# Substitutions in a helical minibinder against a YugN-like family protein

The starting design was a 63-residue minibinder that rested its first and third helices against a YugN-like family protein. Every structure and binding change described here was predicted by computation, and none was confirmed by measurement.

Target sequence: MILENTGLNGLKSDLSYLDESAEKVGFIRWQWEYYRATYDYKIESNDNEYFLRINTRAIEGKLERPDTVLEVEAVYIGRATFPHGLEYESEIPAFVQKTANLKLTELKQLLEA

Starting binder sequence: QYDFYEKKNMLYNIAEDLHYYGGLSDEEFEAFKKELDQAEDEEELFEIAEYLKIYYYYWRSRQ

The predicted pose of the binder on its target:
């Protein structure tokens, strides 16, 4: 489920500030290359795990320096599958959507402060 | 290409750090090193990264 009206798409932040803000909300950064990272927030509902995922790209520098500039590319929710990561075919429960929107609001407030 | 080797090295370092902090057993760490050593393209690295991510998220949940 792609979230298009979050106000986060195109937002820019340096790595240190985005990491600090995301961690305060409860996101975990996953990065295994120098130019892209995801910020993930796990939401459990019944027997399923969902991730609110924020895709970012480095637009200035590499993702190893605190002053590297990231841009938010996309925000979406997927259902976790082991071992294959997220799938996007399942409907997202209302609780998961509500929780995701609350966390995105918290994050946006920190990034705009 | 240079991105392939940089990506391989980053995954190696993540696995090594995760092992050091108790997020991988000795056997799991050796298996990841073997898979990384044998990887020949970015698709194989991506698959290894997806598995390593599971261990990383589990370890982070215990911190």
């Amino acid at each position: 489920m792609i979230l298009e009206n979050t106000g986060l798409n195109g937002l820019k932040s340096d790595l240190s500030y985005l990491d600090e803000s995301a961690e305060k909300v409860g996101f975990i950064r996953w990065q295994w290359e120098y130019y892209r990272a995801t910020y993930d927030y796990k939401i459990e509902s019944n027997d399923n795990e969902y991730f609110l995922r924020i895709n970012t790209r480095a637009i200035e520098g590499k993702l190893e320096r605190p002053d590297t500039v990231l841009e938010v590319e996309a925000v979406y929710i997927g259902r976790a599958t082991f071992p294959h990561g997220l799938e996007y075919e399942s409907e997202i429960p209302a609780f998961v959507q509500k929780t995701a929107n609350l966390k995105l609001t918290e994050l946006k407030q920190l990034l705009e402060a | 290409q240079y991105d392939f080797y940089e990506k391989k090295n980053m995954l190696y370092n993540i696995a090594e750090d995760l092992h050091y902090y108790g997020g991988l057993s000795d056997e799991e760490f050796e298996a990841f090193k073997k898979e990384l050593d044998q990887a020949e393209d970015e698709e194989e690295l991506f698959e290894i990264a997806e598995y390593l991510k599971i261990y990383y998220y589990y370890w982070r949940s215990r911190q």

Binder residues K7, M10, L11 and I14 from helix 1, with L45, F46 and A49 from helix 3, surrounded W32 on a target loop. Farther along helix 3, L52, K53, Y56, Y57 and R60 lay across the target's strands around I28 and W30. Binder Y51 and I54 reached another target loop at P83 and F82, respectively.

## Round 1: F46W and A49L

With F46W and A49L in the binder, predicted binding to the target went down. Both original helix 3 residues had touched target W32, and the variant could not be placed reliably on the target. Each substitution added bulk, so crowding around the tryptophan was plausible, though neither could be blamed alone. The starting design was kept.

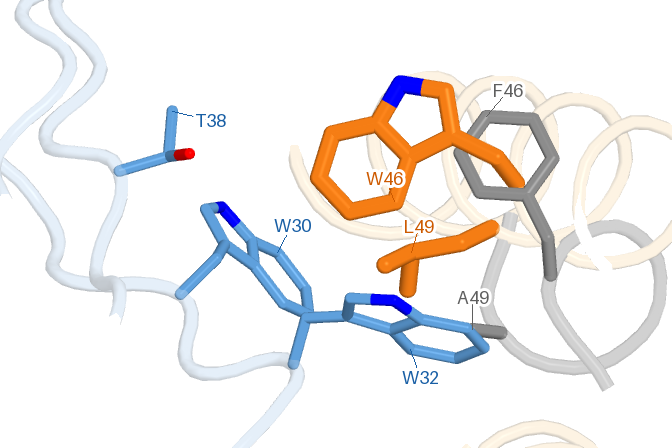
Binder A49L and F46W near target W30, W32 and T38, with old side chains in gray, new ones in orange and target residues in blue. Throughout, dashed lines are the polar contacts of just the one model drawn; the text counts only contacts that most of the models share.

## Round 2: L45I and Y51L

Following L45I and Y51L, the modelled complex showed impaired binding. On helix 3, L45 had rested against target W32 and Y51 against target P83. Aromatic rings stack well on proline, and isoleucine suits helices less than leucine does, so either change could have hurt. No dependable pose emerged to settle the matter, and both were dropped.

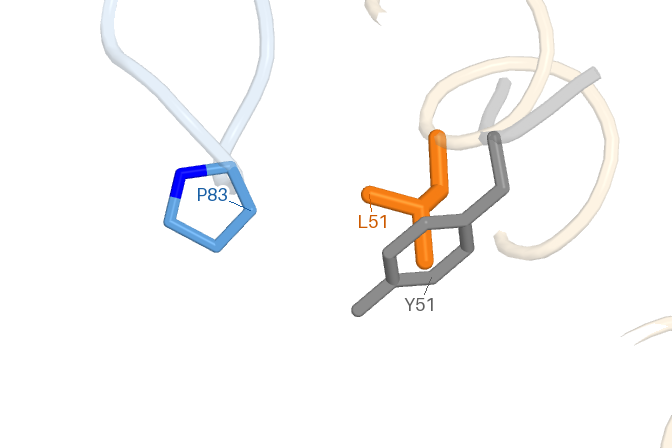
Binder Y51L beside target P83.

## Round 3: K7T and L11V

Predicted affinity for the K7T, L11V variant went down. In helix 1, K7 had lain along target W32 and E33, with L11 also against W32. The new contacts were uncertain, but these shorter, beta-branched replacements may have lost reach and weakened the helix. Neither was kept.

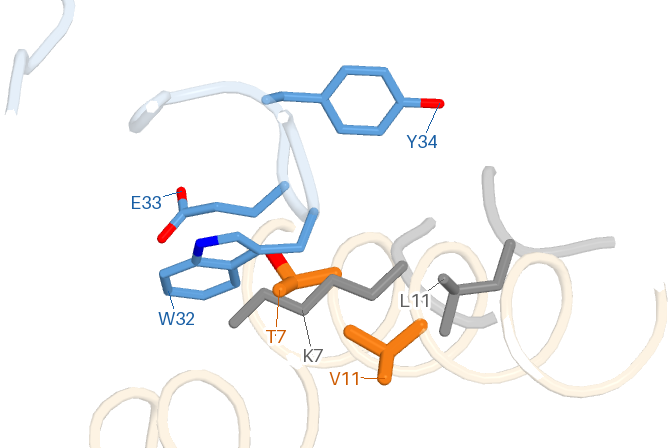
Binder K7T and L11V with target W32, E33 and Y34.

## Round 4: E42M and A49M

The pairing of E42M and A49M was a predicted regression from the best design so far, still the starting sequence. On helix 3, E42 had only grazed target W32, whereas A49 sat against it. Methionine may have been too large for the alanine's space, although the variant gave no trustworthy pose to show this.

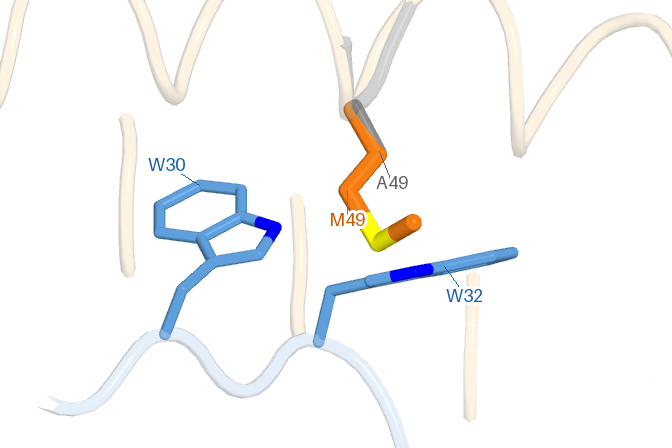
Binder A49M near target W30 and W32, with the variant overlaid on the earlier design's pose.

## Round 5: I14R and E42R

I14R and E42R, when placed in the starting design, shifted predicted binding unfavorably. I14 on helix 1 had touched both target W30 and W32, while binder E42 was peripheral. The variant's position was unresolved, but putting a charge in place of a hydrophobic contact seemed a likely cost. Both substitutions were discarded.

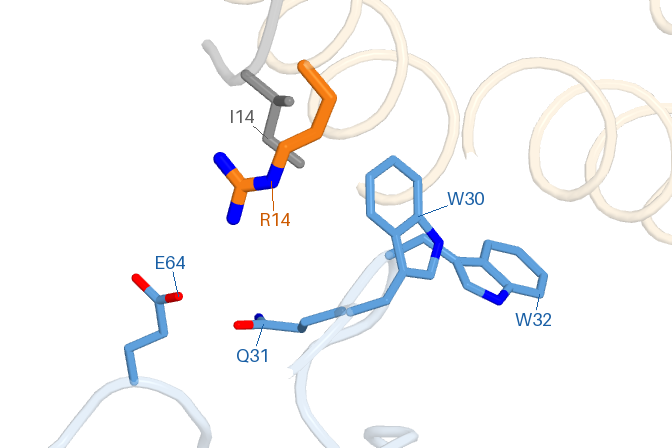
Binder I14R with target W30, Q31, W32 and E64.

## Round 6: F46Y and I54V

The F46Y, I54V variant's computed affinity for the target decreased. On helix 3, F46 had contacted target W32 and I54 target F82. Tyrosine added a hydroxyl that might have been awkward to bury, and valine offered less reach toward F82. Without a reliable pose these remained guesses, and the starting design stood.

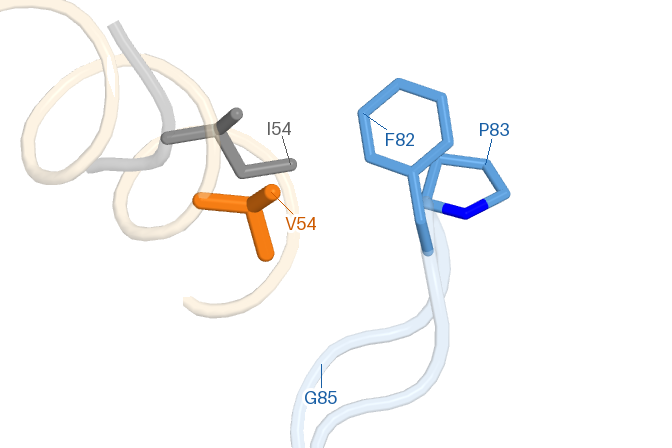
Binder I54V beside target F82, P83 and G85.

## Round 7: A49M and L52E

When A49M and L52E were made in this binder, predicted binding went down. Binder A49 had met target W32, and L52, a helical turn away, had covered target W30. The new arrangement was uncertain. Besides possible crowding from methionine, glutamate was probably a poor substitute for leucine against an aromatic ring. Neither went forward.

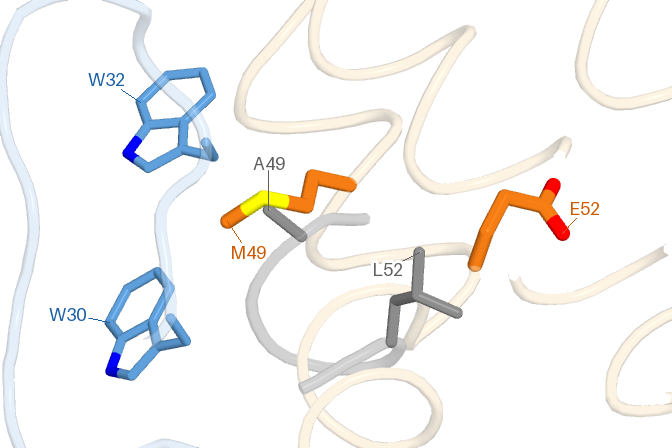
Binder A49M and L52E with target W30 and W32.

## Round 8: I54M and S61L

Following I54M and S61L, the complex showed greatly improved predicted binding. Where binder I54 had touched only target F82, M54 spread along the loop over A80, F82, P83 and G85. Near the end of helix 3, S61 had lacked a stable partner, but L61 reached target I28 and K42.

Binder Y55 also settled against target F82 and P83, and binder Y57 gained a hydrogen bond to target T38, while binder E6 left target Y34. Flexible methionine and nonpolar leucine probably buried more surface, though their shares could not be separated. This became the best design so far.

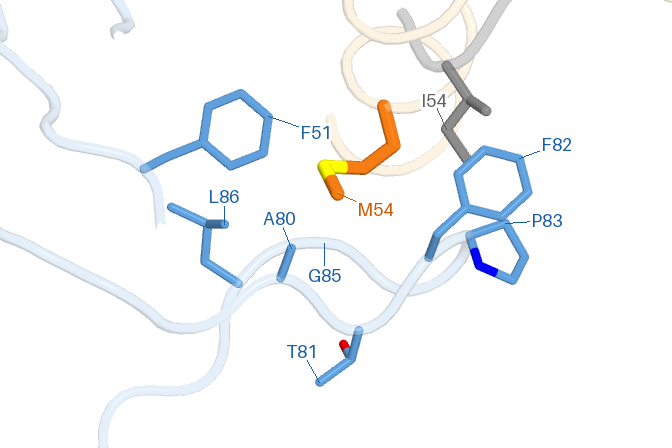
Binder I54M with target F51, A80, F82, P83, G85 and their neighbors.

## Round 9: Y2T and L11Q

Predicted affinity for the Y2T, L11Q variant fell sharply relative to the round 8 design. Binder position 2 had no lasting target contact with either side chain. Q11 still touched target W32, but binder I14 lost that contact and binder Y57 lost its hydrogen bond to target T38. A polar amide may have loosened the cluster around W32, although an effect of Y2T on helix 1 was also possible. Both were dropped.

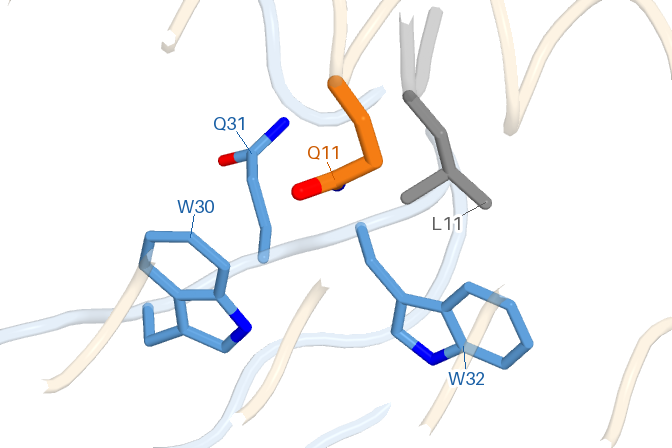
Binder L11Q near target W30, Q31 and W32.

## Round 10: K53F and Y58V

Together, K53F and Y58V were a large predicted regression from the best design so far. On helix 3, K53 had touched target W30 and sat near the like-charged target R53. F53 removed that charge pairing and contacted target W30, D40 and F51.

However, V58 lost the tyrosine's hydrogen bond to target E49 and its contacts with target F51 and F82. Binder Y57 also gave up hydrogen bonds to target T38 and D40. Those losses plausibly outweighed any electrostatic relief, and the pair was discarded.

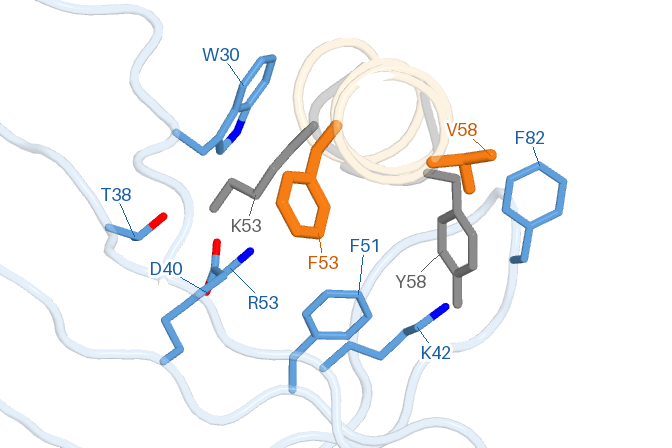
Binder K53F and Y58V with target W30, T38, D40, K42, F51, R53 and F82.

## Round 11: L11A and L45K

L11A and L45K, when placed in the best design so far, shifted predicted binding strongly for the worse. The leucines had flanked target W32 from helices 1 and 3, and the variant found no convincing pose. Shortening one and charging the other probably undermined the tryptophan's hydrophobic surroundings. The round 8 design stayed.

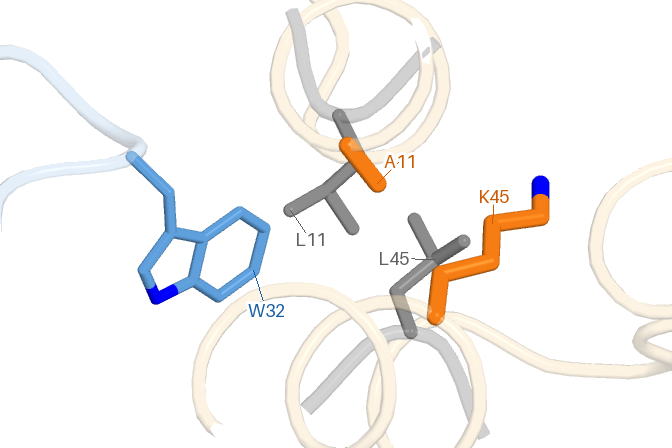
Binder L11A and L45K around target W32, with the variant overlaid on the earlier design's pose.

## Round 12: L11I and M54Y

The L11I, M54Y variant's predicted affinity decreased steeply. Binder I11 kept contact with target W32. Y54 retained target A80 and F82, but traded P83 and G85 for F51 and a hydrogen bond to the H84 backbone. Meanwhile, binder Y51 lost target H84 and binder Y55 lost target P83.

The rigid ring may have fitted the loop poorly. Yet binder K53 gained a salt bridge to target D40, and the contacts did not clearly explain so large a drop. Neither substitution was kept.

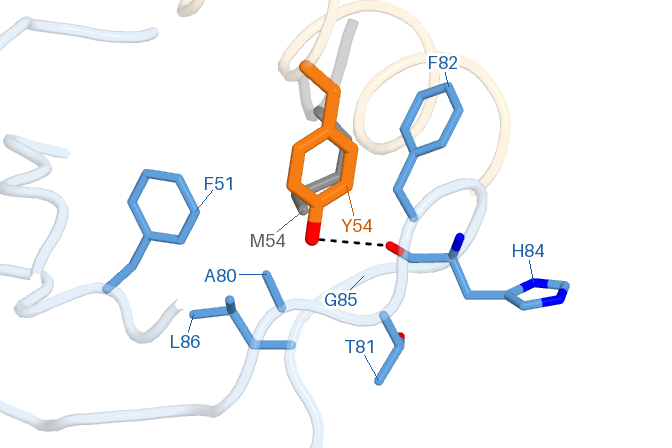
Binder M54Y with target F51, A80, F82, H84 and nearby loop residues.

## Round 13: A49M and Y55L

With A49M and Y55L in helix 3, expected binding went far down. A49 had adjoined target W32, and Y55 had lain on target F82 and P83. The variant could not be positioned with confidence and was set aside. Every enlargement of A49 had now accompanied a loss, which suggested a tight space, though none had been tested alone.

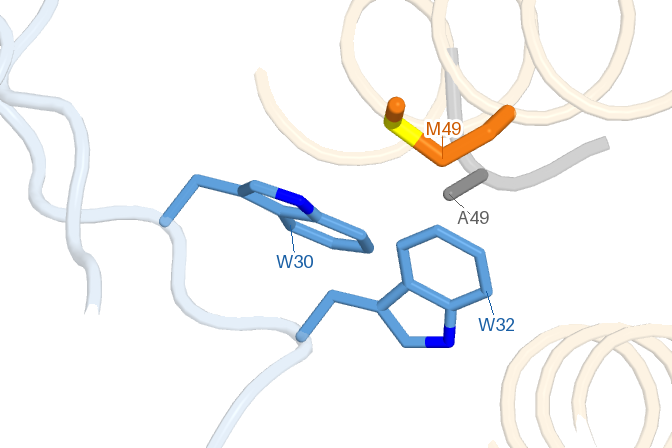
Binder A49M beside target W30 and W32.

## Round 14: K7I and M10Y

Following K7I and M10Y, the modelled complex showed severely impaired binding. In helix 1, K7 had touched target W32, and M10 had stretched across target W32, E33 and Y34. Stiffer side chains may have followed this loop less well, but no reliable pose was available to check. Both were dropped.

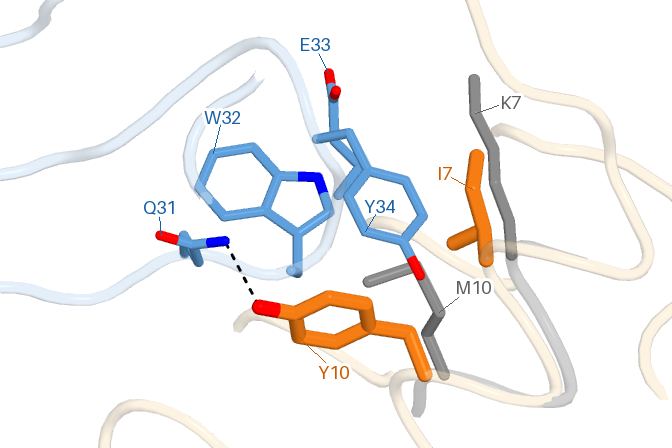
Binder M10Y and K7I with target Q31, W32, E33 and Y34.

## Round 15: L45M and Y55V

Predicted affinity for the L45M, Y55V variant went down. On helix 3, M45 preserved the contact with target W32, whereas V55 no longer held target F82 or P83. Binder M54 also lost target P83, and binder Y51 lost its hydrogen bond and packing with target H84. A looser grip on this loop was a reasonable explanation, without clearing L45M. The round 8 design was retained.

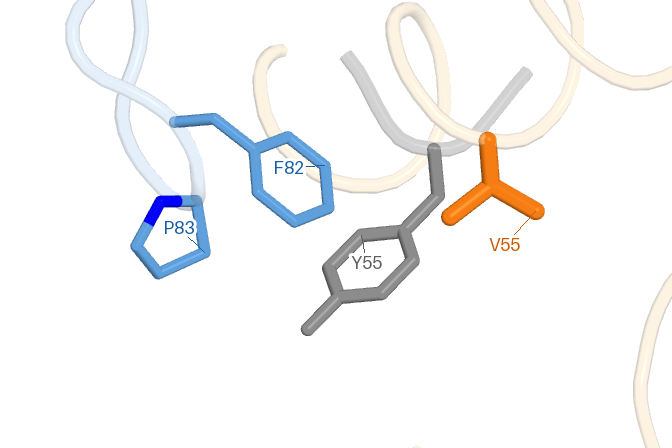
Binder Y55V near target F82 and P83.

## Round 16: K53R and M54R

The combination of K53R and M54R was a large predicted improvement on the best design so far. Binder R53 stayed against target W30 and formed a salt bridge with target D40, despite remaining near the target's own R53. Binder R54 exchanged methionine's broad loop packing for a hydrogen bond to the backbone of target T81.

Binder E47 gained a hydrogen bond to target H84 as binder Y51 lost one. Binder Y57 bonded to the backbone of target K42, and binder Y55 left target F82 and P83. Arginine's reach and multiple hydrogen-bond donors may have suited these polar partners. Still, the D40 bridge and K42 bond had also appeared in losing variants, so neither explained the gain alone. Both substitutions were kept.

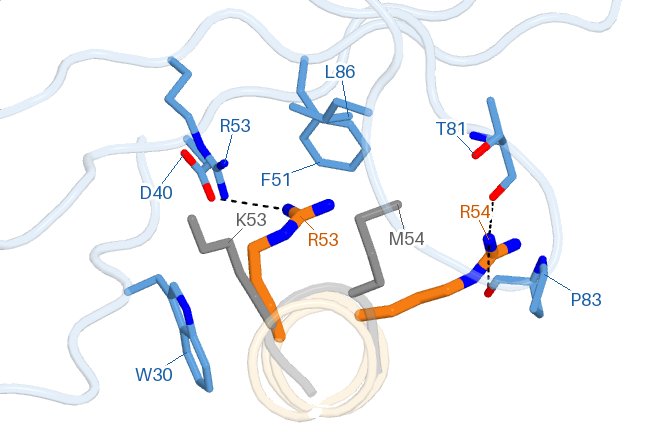
Binder M54R and K53R with target W30, D40, F51, R53, T81, P83 and L86.

## The resulting design

The best design overall came from round 16 and carried K53R, I54R and S61L relative to the start. It was predicted to bind far better than the starting design, with a confidently modelled interface.

Final binder sequence: QYDFYEKKNMLYNIAEDLHYYGGLSDEEFEAFKKELDQAEDEEELFEIAEYLRRYYYYWRLRQ

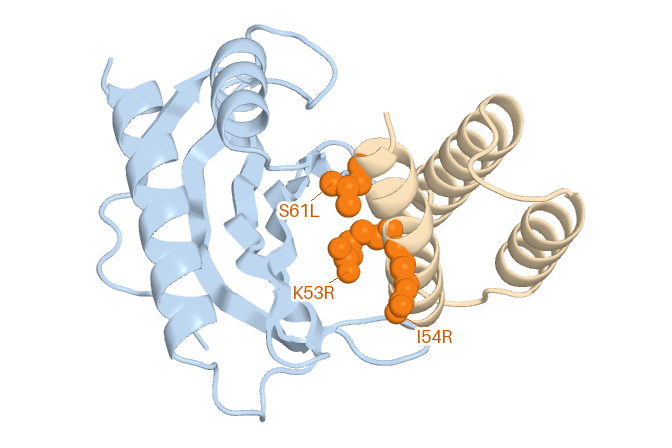
The whole final complex, with the target in pale blue, the binder in pale orange and side chains that differ from the start as orange spheres.

## What this target wants from a binder

The predictions favored a snug, mostly hydrophobic surround for target W32 and W30: binder M10, L11, I14, L45, F46 and L52, with a small alanine at 49. At its rim, binder K7 paired with target E33. Over the strands, they favored tyrosines at binder positions 56 to 58, with Y56 covering target I28 and W30, and Y57 and Y58 combining packing with hydrogen bonds to the target's K42 backbone and E49, respectively.

At binder positions 53 and 54, long, flexible side chains fared best, especially paired arginines reaching target D40 and the T81 backbone. Nearby, binder E50 paired with target R53, while binder E47 and Y51 held the target loop around H84. Binder L61 arrived with a large gain but was not among the final contacts, so its contribution remained uncertain.

The predictions disfavored added bulk at binder position 49, polar or charged replacements in the hydrophobic cluster, valine or tyrosine at 54, and smaller aliphatic residues in place of Y51, Y55 or Y58. Because every substitution was tested in a pair, these preferences were inferred from combinations rather than established one residue at a time.